User: The target is DNA-directed RNA polymerase II subunit RPB7 from Euplotes crassus.

Target sequence: MVELERVIRLEPRDLEPELESIISTKLSRMMKGTCSGDNGYIIDIISVGNIGDGLILDTNGEVEFPVKYTALIFKPNKGDVMDGIVTSVTQNSIIVTVGPQKVMIAHSSMPSNIEYDPSSKVYKTPEMDIIIKEDDEIRFRIIGVSFLASEITCAGSIDEPYLGPINTGGDP

Starting minibinder sequence: SPSNMTREEFLKETKEKLEKVEKYEGLEAEFAIKFLKDFIEKAEKGEEIEDAVELFNAFREPIRKLIQ

Predicted complex (target, then binder):
């Protein structure tokens, strides 16, 4: 969770006794699901904190309030280890989804002995000690993060010990 | 060596790959396009590009298979 600050602009008709509720609703509508390079995705607004003094705008009579709030965020960084669900499997890559984020893991970022089987649409090693299929839970490391056009794009890797599919049926 | 590309070499190669990849559709193409555009932007702004070069090199084979 992260504390953030935003200026919230209200029209005169919105200046009512329950100002905190109006600001909280507007803040959630404006910010939830948005993405920035500094804070990643805002998943939810947890609480609205300090509401500062209103500043009346000369041009239209609207009032600006500086508002501090606490948000639940998702911000992937290079080097992070995460668990996600395999949502796509192709000859060249898999897509792993973590909350709002899609992560591509290229075939070249998998163990060198892994092979794609097009008939079953899975990746597997000859020893069958690694099998990756759609809907599997998988642990991976972020190797690249890009922010462009208000969107975060991620690349990941499972080419390390302790990364790869999480065997929920085999883990005590 | 590939890991020690100059900024000018990186920009040239990245722009060439972007031009080719933009003709393709699919999730792999979409990811590649977004990364390649970000690499170009960072390189043109004078930001450090070592991580971008490393990732670009990791994606050479996947991109080559995509565009033949």

Advisor: Every structure and effect on binding described here comes from computation, not experiment.

User: With the starting design as the baseline, is binding tighter or looser after D38M?

Advisor: Looser, by prediction. D38, on binder helix 2, hydrogen-bonds to target S146. Methionine's side chain is a poor substitute in such a bond, but the variant cannot be placed reliably, so the cause is uncertain.

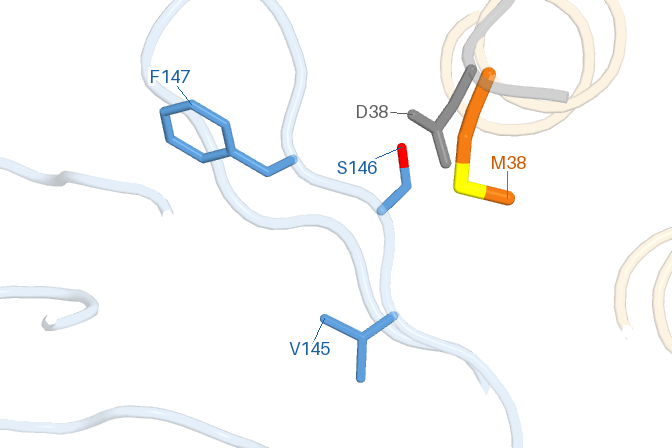
D38M near target S146, with the old side chain gray, the new one orange and target residues blue. Dashes in these pictures mark polar contacts in a single prediction; a bond that most other predictions lack is treated as absent in the text.

User: What is the effect of K37E on binding?

Advisor: Neutral, as modelled. Either side chain rests against target L148 from helix 2, suggesting that charge matters little here. The baseline stays.

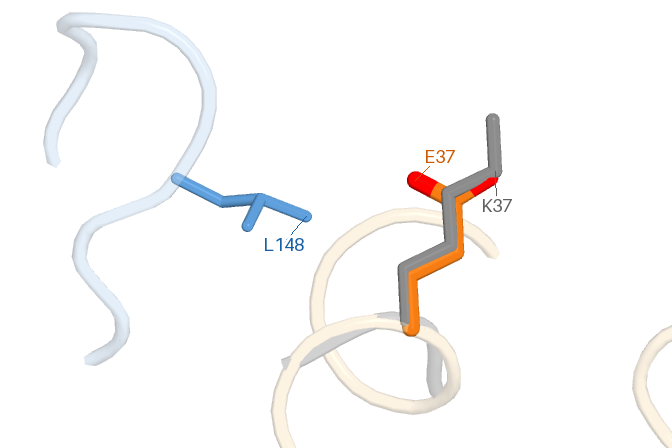
K37E beside target L148.

User: Is the A32L design a poorer binder than the baseline?

Advisor: No, it is predicted to bind better, and becomes the baseline. This helix 2 alanine has no lasting target contact, whereas leucine just reaches target M104. Added hydrophobic contact may help, though the touch is light.

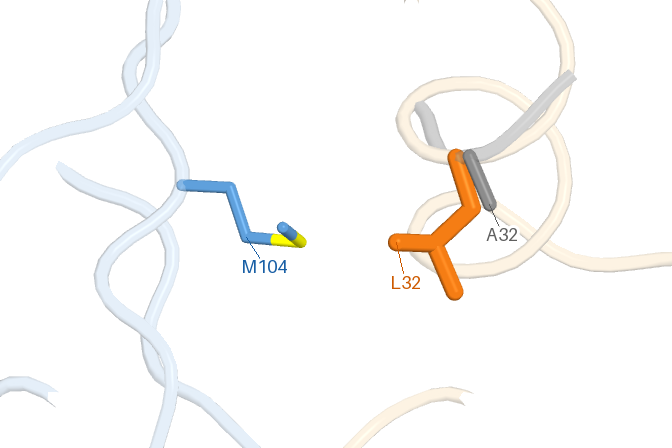
A32L beside target M104.

User: Is A52S predicted to improve on that baseline?

Advisor: Yes, greatly, and it is carried forward. A52, on helix 3, makes no steady contact, but serine's hydroxyl hydrogen-bonds to target S146. The binder also shifts, its E28 gaining a hydrogen bond to target N92 and its K34 losing a salt bridge to target E151. The gain may reflect both the serine's bond and the new seating.

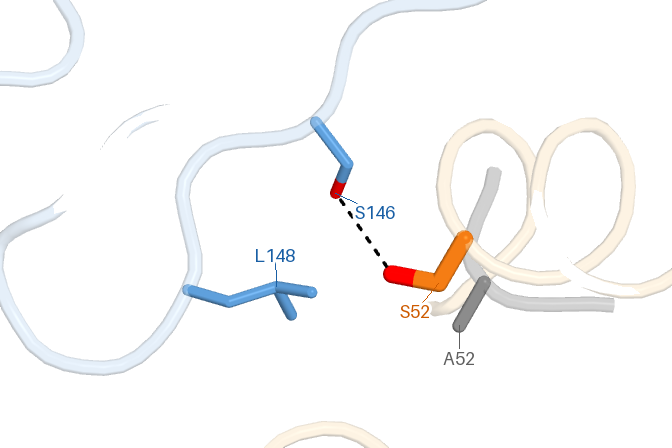
A52S near target S146 and L148, with the old binder laid onto the new pose.

User: Tighter or looser after P62A?

Advisor: Looser in the model, so proline stays. Its ring, on helix 3, lies against target M104 and A106, while alanine only grazes target A106 and S108. The binder moves and its L32 leaves target M104, so lost hydrophobic packing is a plausible cause.

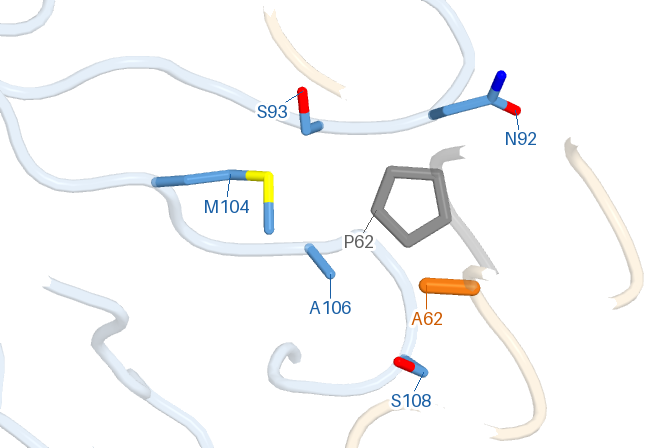
P62A near target M104, A106 and S108.

User: What is the effect of D38M on the current baseline?

Advisor: Strongly negative, by prediction, and the swap is dropped. D38 now sits against target L148 and A149, whereas methionine meets target S146. The pose changes, separating binder L32 from target M104 and binder F35 from target L148, which may outweigh the contacts gained.

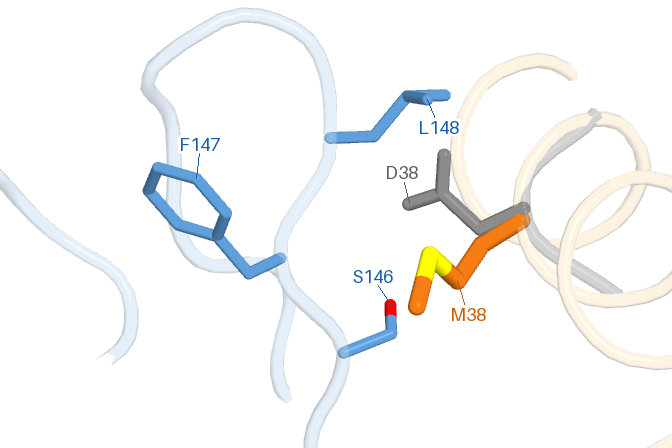
D38M near target S146 and L148, with the old binder laid onto the new pose.

User: Is the E28I design a poorer binder than the baseline?

Advisor: Yes, it is predicted to be far poorer. From helix 2, E28 hydrogen-bonds to target T90, N92 and S93. Isoleucine's side chain cannot, and no dependable binding arrangement emerges, suggesting that this polar cluster anchors the binder.

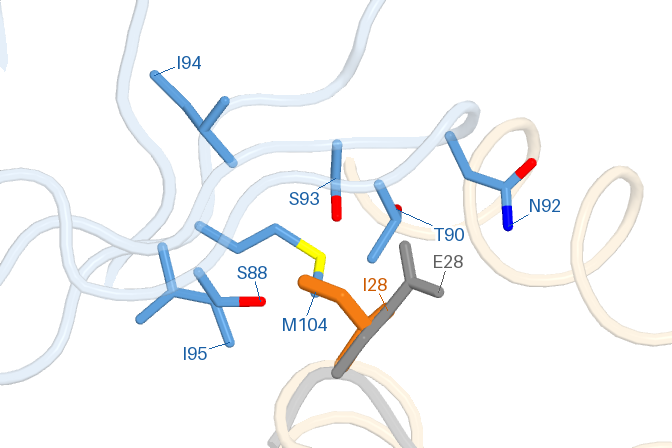
E28I near target T90, N92 and S93, with the variant laid onto the baseline's pose.

User: Is L27E expected to be an improvement?

Advisor: No, roughly equal, so leucine stays. L27, on helix 2, touches target S88. Glutamate keeps that contact and adds a hydrogen bond to target T87, packing against target I95 and a salt bridge to target K102. The cost of stripping water from its charge may cancel those gains.

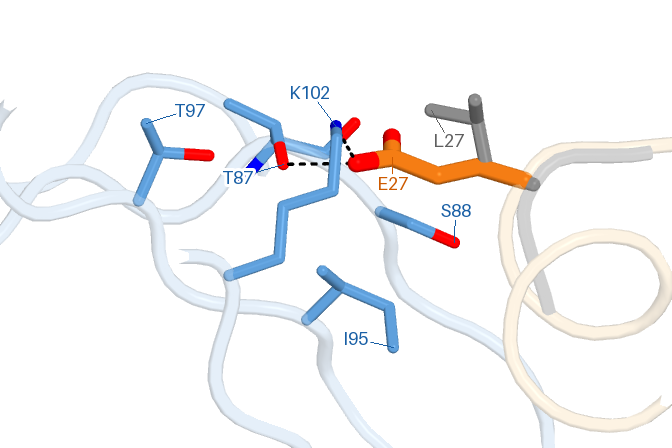
L27E near target T87, S88, I95 and K102.

User: Tighter or looser after L27Q+E28L+K42L+F59N?

Advisor: Far looser, as computed, with no trustworthy placement. In the baseline, K42 on helix 2 hydrogen-bonds to the backbone of target F147, and F59 on helix 3 covers target M104, T153 and A155. Losing binder E28's hydrogen bonds could be enough, as E28I suggests, but the blame cannot be divided.

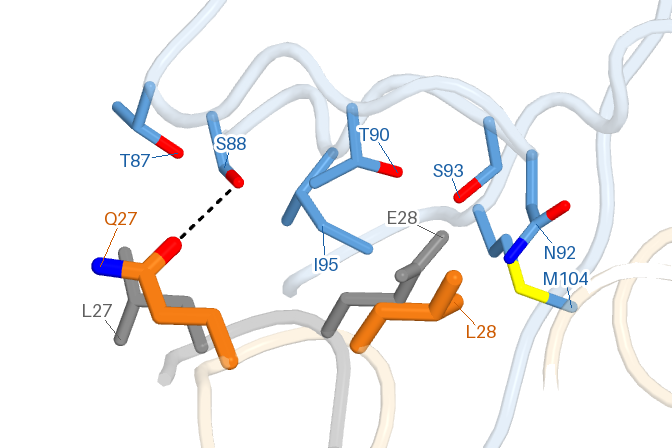
E28L and L27Q near target S88, T90, N92 and S93.

User: What is the effect of E19A+D38M+A58I+K65G?

Advisor: Positive, by prediction, and all four swaps enter the baseline. On helix 3, I58 settles against target I143 and A155, where alanine only brushes target A106 and A155, and G65 gives up most of lysine's contact with target N92. Binder M38 lies across target S146, L148 and T153, and binder K42 gains a hydrogen bond to target S146. Position 19, on helix 1, has no stable target contact either way. No swap can take sole credit, and since D38M alone fares badly twice, its value seems to depend on context.

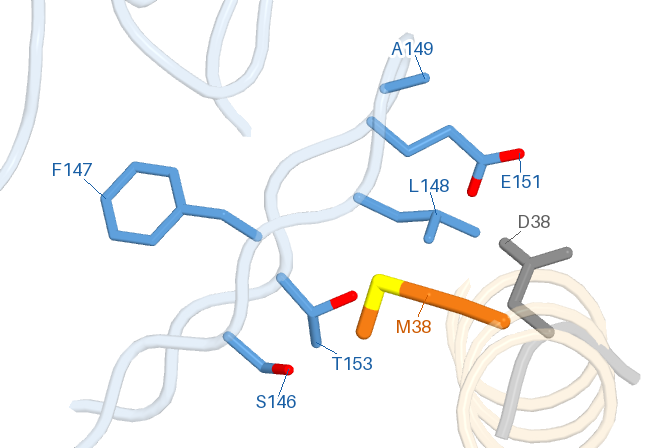
D38M near target S146, L148 and T153.

User: Is the L55F design a poorer binder than this baseline?

Advisor: Yes, poorer in the model. L55, on helix 3, fits against target G144, V145, S146, T153 and A155. Phenylalanine loses the last of these, and binder K42 and S52 both lose their hydrogen bonds to target S146. The ring may fit this spot too awkwardly to preserve them.

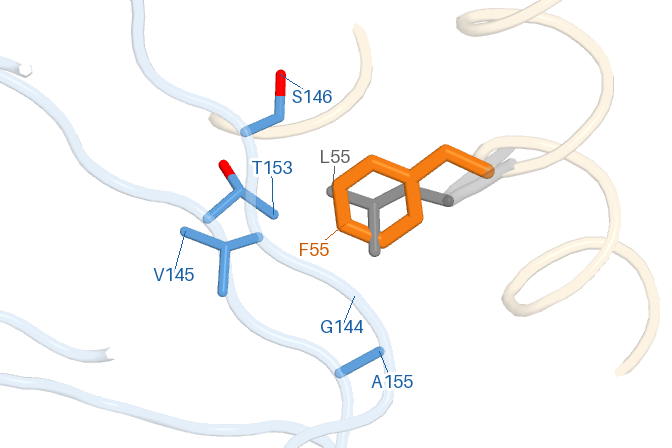
L55F near target G144, S146, T153 and A155.

User: Is F59Y predicted to improve on the baseline?

Advisor: No, it is a large step backward. Tyrosine keeps target M104 and A155 and hydrogen-bonds to the backbone of target C154. However, it loses target T153, as do binder F31 and L55. Making room for the hydroxyl probably disturbs their shared packing.

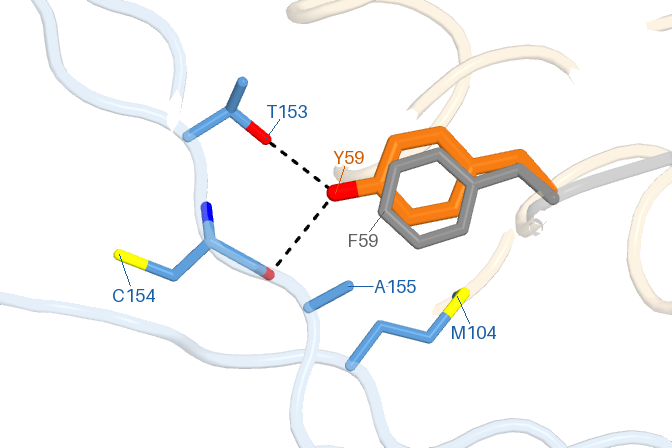
F59Y near target M104, T153, C154 and A155.

User: Tighter or looser after L32Y?

Advisor: Much looser, by prediction. Both residues contact target M104, but with tyrosine the binder shifts, its E28 losing packing against target T90 and its F31 leaving target I95. Leucine beats both alanine and tyrosine here, suggesting room for a medium-sized side chain.

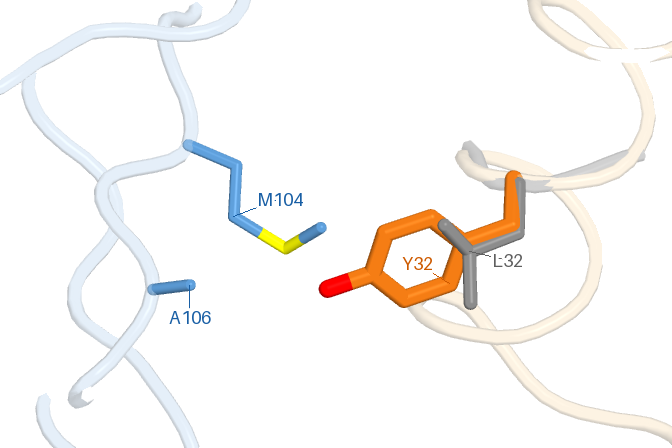
L32Y near target M104 and A106, with the old binder laid onto the new pose.

User: What is the effect of M38I?

Advisor: Negative, as computed. Isoleucine keeps target L148 but trades target S146 and T153 for E151. In this baseline, methionine's longer, unbranched chain may span the target's strands better.

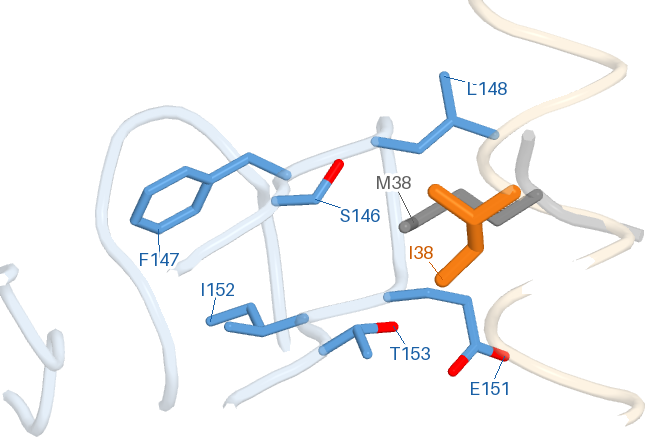
M38I near target S146, L148, E151 and T153.

User: Is F31Y+M38W+K42H+L55H a poorer binder than the baseline?

Advisor: Yes, far poorer by prediction. On helix 2, Y31 keeps most of phenylalanine's contacts and hydrogen-bonds to the backbone of target C154, while W38 bonds to that of target F147. But binder H42 loses lysine's hydrogen bonds, H55 retains only target G144 and V145, and binder S52 lets go of target S146. These losses may dominate, though no swap is isolated.

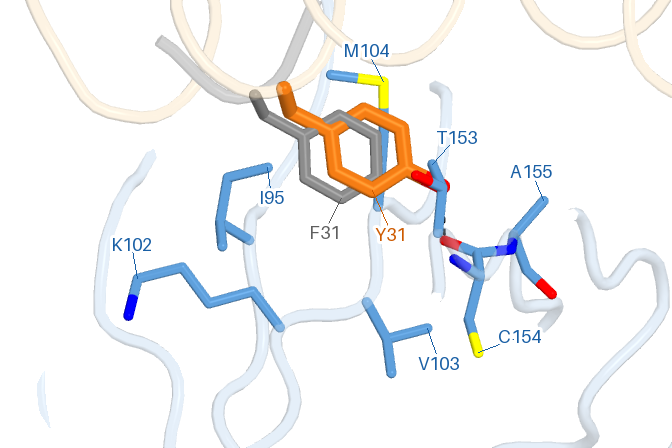
F31Y near target I95, M104, T153 and C154.

User: Is F35W+M38I+L55E+F59M expected to be an improvement?

Advisor: No, a big step backward. On helix 2, W35 reaches beyond phenylalanine's contact with target T153 to target G144, S146, C154 and A155. Yet binder E55 and M59 both give up target T153 and A155, and E55 hydrogen-bonds to target S146 while binder S52 no longer does. Placing a charge in this largely nonpolar patch may be costly, but M38I is also unfavorable alone.

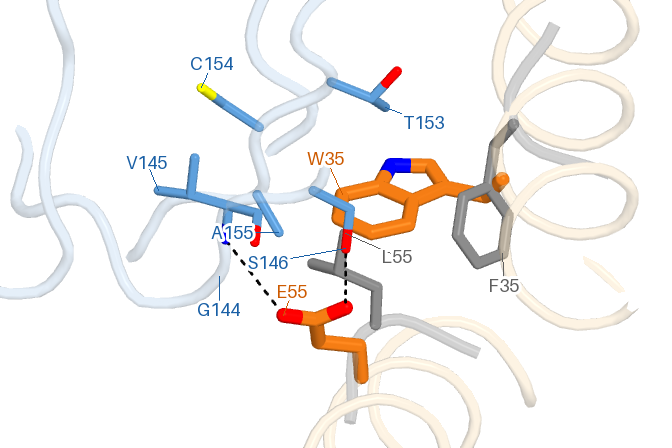
L55E and F35W near target G144, S146, T153 and A155.

User: Which design is best overall?

Advisor: E19A+A32L+D38M+A52S+A58I+K65G, which is predicted to bind far better than the start, with a confidently modelled interface.

Its sequence: SPSNMTREEFLKETKEKLAKVEKYEGLEAEFLIKFLKMFIEKAEKGEEIEDSVELFNIFREPIRGLIQ

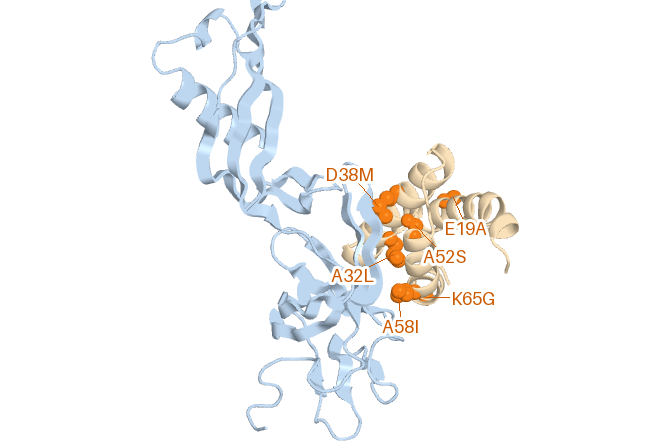
The final complex, with the target pale blue, the binder pale orange and side chains that differ from the start as orange spheres.

User: What does this target want from a binder?

Advisor: The predictions favor nonpolar side chains from helices 2 and 3 laid across the target's strands. Binder F31 and F59 cover target M104 and T153, L32 and P62 also meet target M104, and L55 lies along target G144 to S146. Binder M38 and I58 extend this surface, though they arrive only as part of a group.

They also favor two polar anchors: glutamate at binder position 28 for target T90, N92 and S93, and serine at 52 for target S146, joined there by binder K42. Binder positions 27 and 37 tolerate glutamate without benefit.

They disfavor a hydrophobic residue at binder position 28, alanine in place of proline at 62, tyrosine at 32 or 59, and phenylalanine at 55. An extra hydrogen bond appears to be a poor trade when it disturbs the packing around target T153.